# Reworking a minibinder against a FadR family regulator

The target was a FadR family transcriptional regulator from Coriobacteriales, or possibly one domain of it. The binding site was largely helical, with hydrophobic side chains interspersed among polar residues and loops.

Target sequence: MQQMILSGELKAGDRLPSQRELARETKVSLSVVNAGITNLADRGFVRIEPRQGVYVADIARDGNIQTLVSMLDYTSTALDTSLLEPIISFRKALEPQIVRGACEHAAEDELDRIDAVVQKMEEASDETLPELTFDFHHEVEIASGNMVYSMLANTFKDIYISFFRATQAYYHPERSLPFFRHMADLIREGDAEGAVAAQMKEFSVWLEAMPKKTNA

The starting design was a 66-residue minibinder that met the site with two helices: MSRSSRSSAERAFFEALISLMKKEAEELLEEVEESGDDDDEDIEKAKDLFKFYKYLAKFFRKPSRR

All structures and binding changes described here are computational predictions, not laboratory observations. Each mutant was made from the best design so far, called the template, and compared with it. Substitutions always refer to the binder.

## 1. R6Y/L20F

With R6Y/L20F, predicted affinity rose. In the binder's first helix, L20 had rested against target R43 and F45. Phenylalanine kept both and also reached target L40, while loop position 6 had no lasting contact before or after.

Binder E24 lost its hydrogen bond to target N39 and its salt bridge with R43. Broader hydrophobic packing may have outweighed those losses, although this pair alone could not separate the two substitutions. Both entered the template.

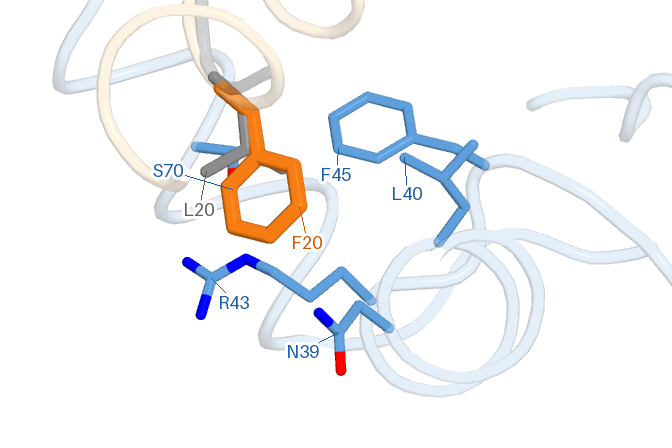
L20F beside target N39, L40, R43 and F45, with the old side chain in gray, the new one in orange and target residues in blue. Only one of the repeated predictions is pictured each time, with dashes for its possible hydrogen bonds; some don't hold up in repeat predictions, and the text doesn't count them.

## 2. R11H/F60Y

The R11H/F60Y mutant came out far behind in the prediction. Neither residue at binder position 11 engaged the target consistently. In the second helix, F60 had packed against target L10 and V56, whereas tyrosine only grazed L10.

An added hydroxyl may be costly among such nonpolar neighbors, though R11H could also have contributed. The template stayed as it was.

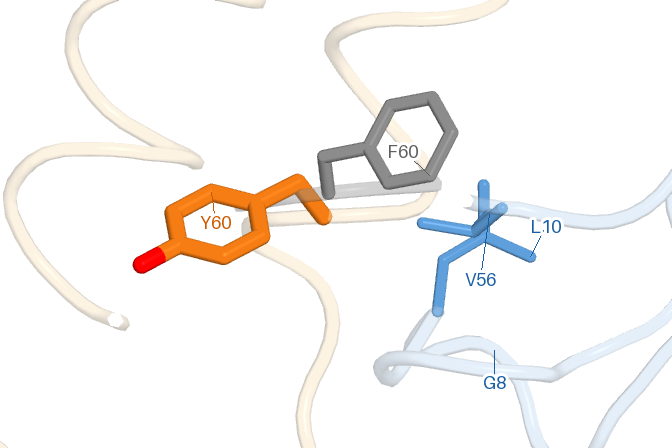
F60Y with target G8, L10 and V56.

## 3. L56M

L56M made a better predicted binder. Leucine at this second-helix position had only brushed target L16, L22, I37 and L40, while methionine settled against L22. Its longer, unbranched side chain probably adapted more easily to the space.

Elsewhere, binder Y6 gained a hydrogen bond to the backbone of target L10, and binder F14 and F59 picked up target L10 and L16, respectively. Binder K51 and Y53 lost hydrogen bonds to the target backbone, and Y53 also left target L40. M56 was carried forward.

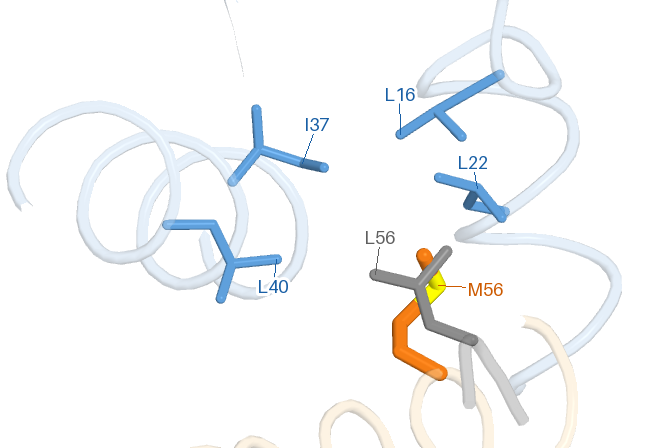
L56M among target L16, L22, I37 and L40.

## 4. F52I/F60Y

Combining F52I/F60Y made predicted affinity fall sharply. In the template, binder F52 lay against target L22, V33, G36 and I37, and binder F60 against target L10 and L16. The mutant could not be placed reliably, so its contacts are unknown.

Isoleucine may have been too small to replace the ring. F60Y had now appeared in two large setbacks, which cast suspicion on it without isolating it. Neither substitution was kept.

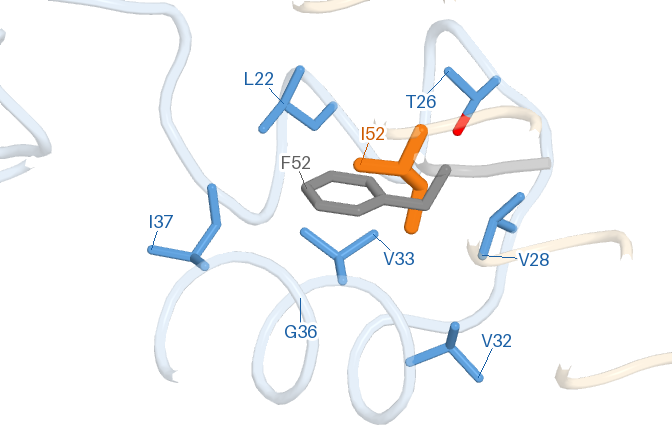
F52I and the target patch around L22, V33, G36 and I37.

## 5. F14Y/S64L

F14Y/S64L left predicted affinity essentially unchanged. In the first helix, F14 had touched target L10, K11 and V56. Tyrosine retained V56 and hydrogen-bonded to the L10 backbone, perhaps an even trade of packing for a polar contact. Binder loop position 64 found no regular partner as serine or leucine, and the template was retained.

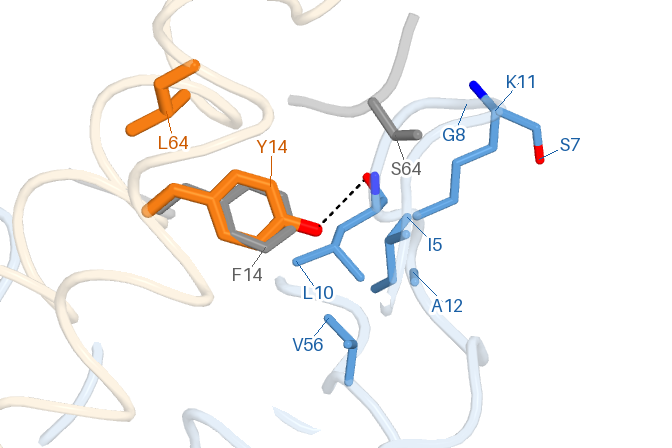
F14Y and S64L, shown with target residues including L10, K11 and V56.

## 6. S8N/M21V

The predicted effect of S8N/M21V was about neutral. Early in the first helix, asparagine turned a glancing contact with target S82 into packing and a hydrogen bond from the binder backbone. Farther along, the shorter valine nearly lost the contact that M21 had made with target L40, while binder F60 gained one with that residue.

These changes may have canceled, or each may have mattered little. Neither substitution was adopted.

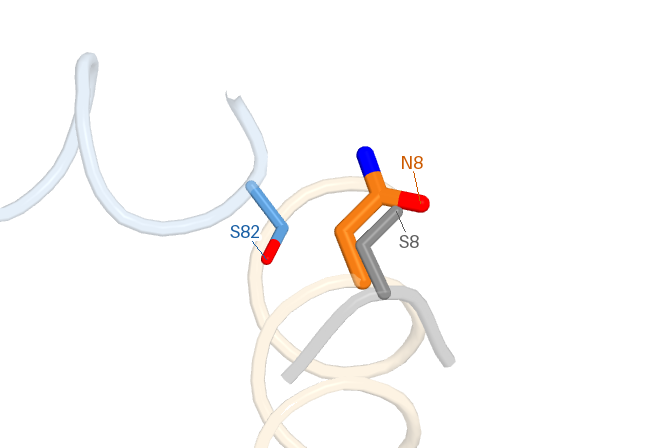
S8N next to target S82.

## 7. Y55Q

Y55Q was a poorer predicted binder than the template. From the second helix, tyrosine had spanned target L22, E25 and T26, but glutamine touched only T26. A flexible amide probably could not cover that surface as a broad ring did.

The binder also shifted on the target, gaining some first-helix contacts while its Y6 and F14 lost theirs with target L10. The cost may therefore have extended beyond position 55. Tyrosine stayed.

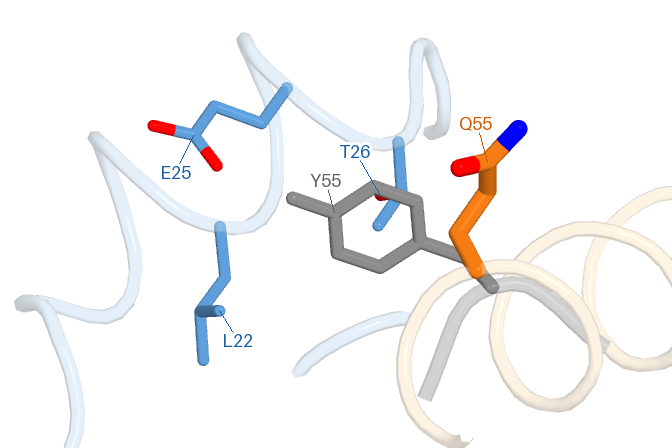
Y55Q alongside target L22, E25 and T26.

## 8. F59H

Predicted affinity under F59H fell. Near the end of the second helix, phenylalanine had nestled against target L10, L16 and P17. Histidine left all of them and contacted target L6 instead. Its smaller, more polar ring seems less suited to that nonpolar cluster, and the template kept F59.

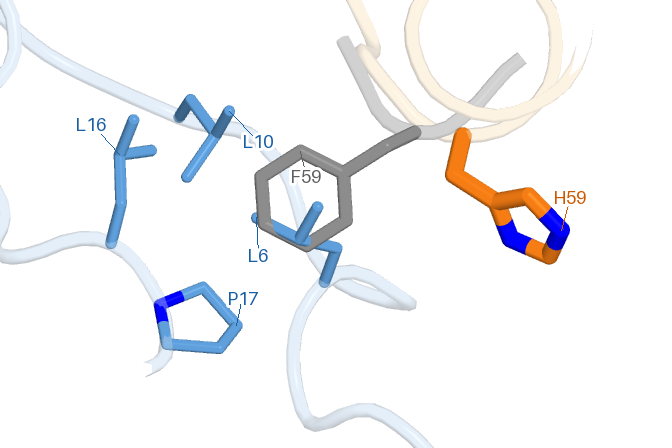
F59H with target L6, L10, L16 and P17.

## 9. F20L

F20L, a return to the starting residue, had a strongly negative predicted effect. In this template, phenylalanine covered target N39, L40, R43 and F45, while leucine reached only R43 and F45. Binder E24 recovered its salt bridge with target R43, but that did not compensate.

Because Y6 remained, this mutant isolated position 20. It supported the idea that the ring's wider coverage was worth more than the salt bridge. F20 was retained.

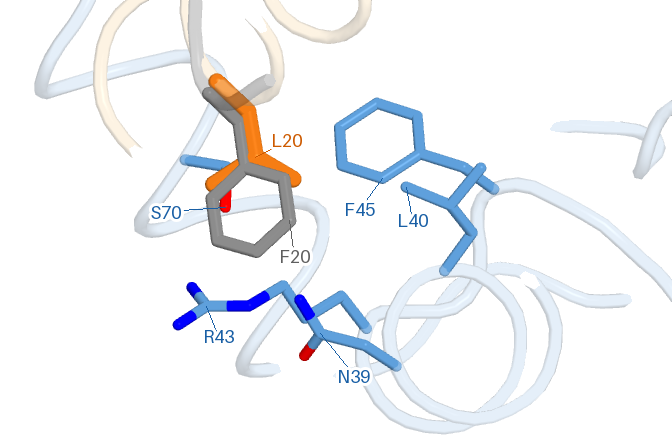
F20L against target N39, L40, R43 and F45.

## 10. E10Q/L49F

E10Q/L49F came out behind in the prediction. In the first helix, E10 had only skimmed target I59, whereas glutamine packed against it and hydrogen-bonded to its backbone. In the second helix, F49 kept leucine's contact with target V32 and added A35.

Binder Y6 meanwhile gave up its bond to target L10 for contacts with target D58 and I59. The contacts, mostly gains, do not readily explain the decline. Both substitutions were dropped.

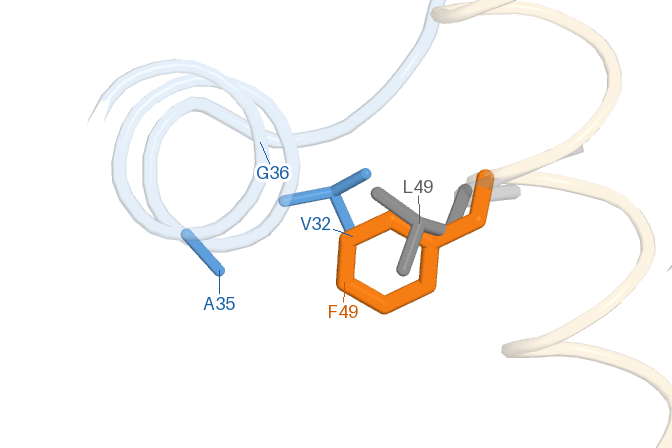
L49F near target V32, A35 and G36.

## 11. F13V

After F13V, predicted affinity fell steeply. This first-helix phenylalanine had fitted among target F45, A57, I59, T67 and M71, and valine held on to only I59 and M71. Both side chains are hydrophobic, so the likely problem was too little volume and reach to fill the pocket. The template kept F13.

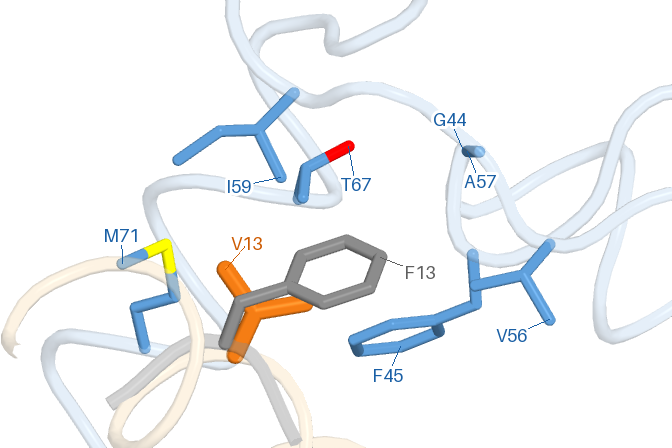
F13V amid target F45, A57, I59, T67 and M71.

## 12. S19F/D48E

The S19F/D48E mutant came out ahead in the prediction. In the first helix, serine had scarcely reached target Y74, whereas phenylalanine lay across D73, Y74 and T77. In the second helix, glutamate preserved aspartate's packing with target V28 and V32 and added hydrogen bonds to the side chain and backbone of target S29.

The ring plausibly buried more surface, and glutamate's extra methylene probably brought its carboxylate within bonding range. Either or both could explain the gain, and both joined the template.

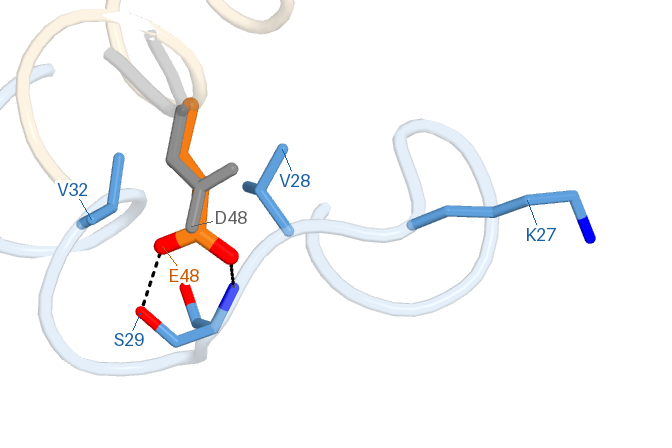
D48E beside target K27, V28, S29 and V32.

## 13. F13K/E48M

F13K/E48M was a far poorer predicted binder. No trustworthy bound arrangement emerged, so only the old contacts offer clues. Lysine would bring a charge into the largely hydrophobic pocket around target F45, I59 and M71, and methionine could not reproduce glutamate's hydrogen bonds to target S29. Their separate costs are unknown, and neither was kept.

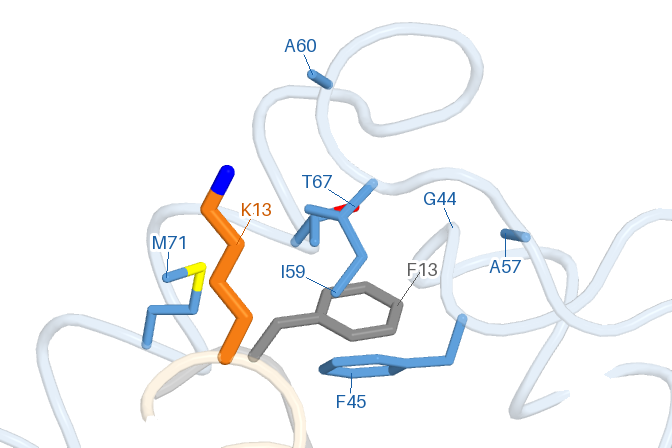
F13K with target F45, A57, I59, T67 and M71.

## 14. A12F

For A12F, the predicted effect was negative. This first-helix alanine had made only faint contact with target M71, Y74, T75 and S82. Phenylalanine packed against M71, Y74, T75 and L83, but the neighboring binder F13 lost its contact with target M71.

The new ring may have competed for space that F13 already used well. Alanine remained in the template.

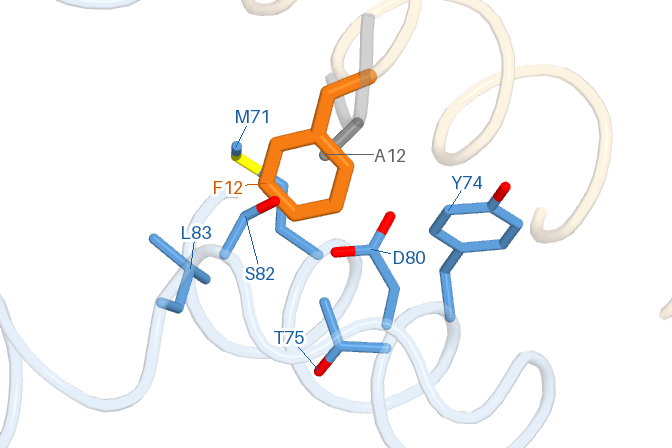
A12F among target M71, Y74, T75 and L83.

## 15. E48W

E48W finished far behind the template in the prediction. Tryptophan still touched target V28 and V32, but the hydrogen bonds to S29 disappeared, and binder F59 lost contact with target L10.

The earlier aspartate had also lacked those bonds, so tryptophan's bulk or the missing negative charge may have added to the cost. E48 stayed.

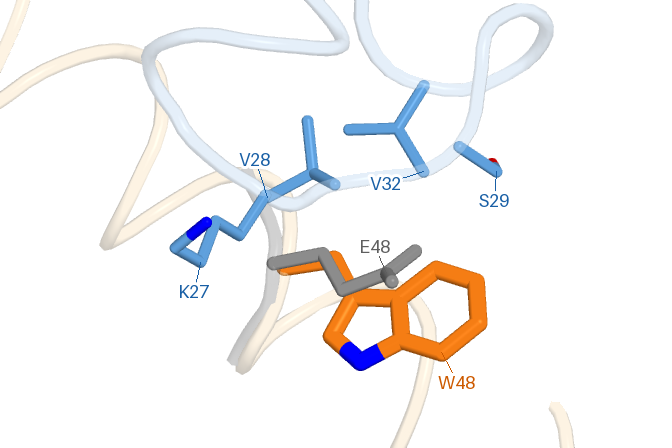
E48W next to target K27, V28, S29 and V32.

## The final design

The best design was the template established by mutant 12, carrying R6Y/S19F/L20F/D48E/L56M. It was a far better predicted binder than the starting design, and its interface was modelled with confidence.

Final sequence: MSRSSYSSAERAFFEALIFFMKKEAEELLEEVEESGDDDDEDIEKAKELFKFYKYMAKFFRKPSRR

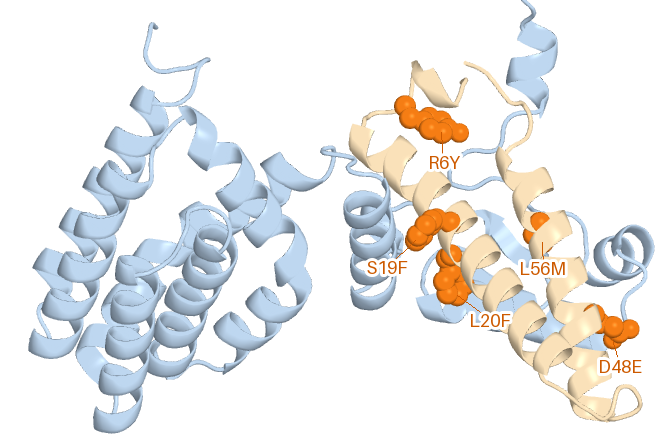
The final complex, with the target in pale blue, the binder in pale orange and side chains that differ from the start as orange spheres.

## What this target wants from a binder

On the binder's first helix, the predictions favor phenylalanine at position 13, filling the pocket around target F45, I59 and M71, and at position 20, covering target L40, R43 and F45. Position 12 fared better small. Phenylalanine at 19, against target Y74, belonged to a favorable pair but was never tested alone.

On the second helix, they favor flexible methionine at 56 against target L22, tyrosine at 55 over target E25 and T26, and phenylalanine at 59 against target L10, L16 and P17. Glutamate at 48 provides a polar partner for target S29. Keeping phenylalanine at binder positions 52 and 60 also looks prudent, though that evidence came only from paired substitutions.

The predictions argue against shrinking the binder's rings at 13 and 20, using smaller polar residues at 55 and 59, or adding bulky aromatics at 12 and 48. Extra contacts did not always raise predicted affinity, so a new side chain is best judged together with what its neighbors gain or lose.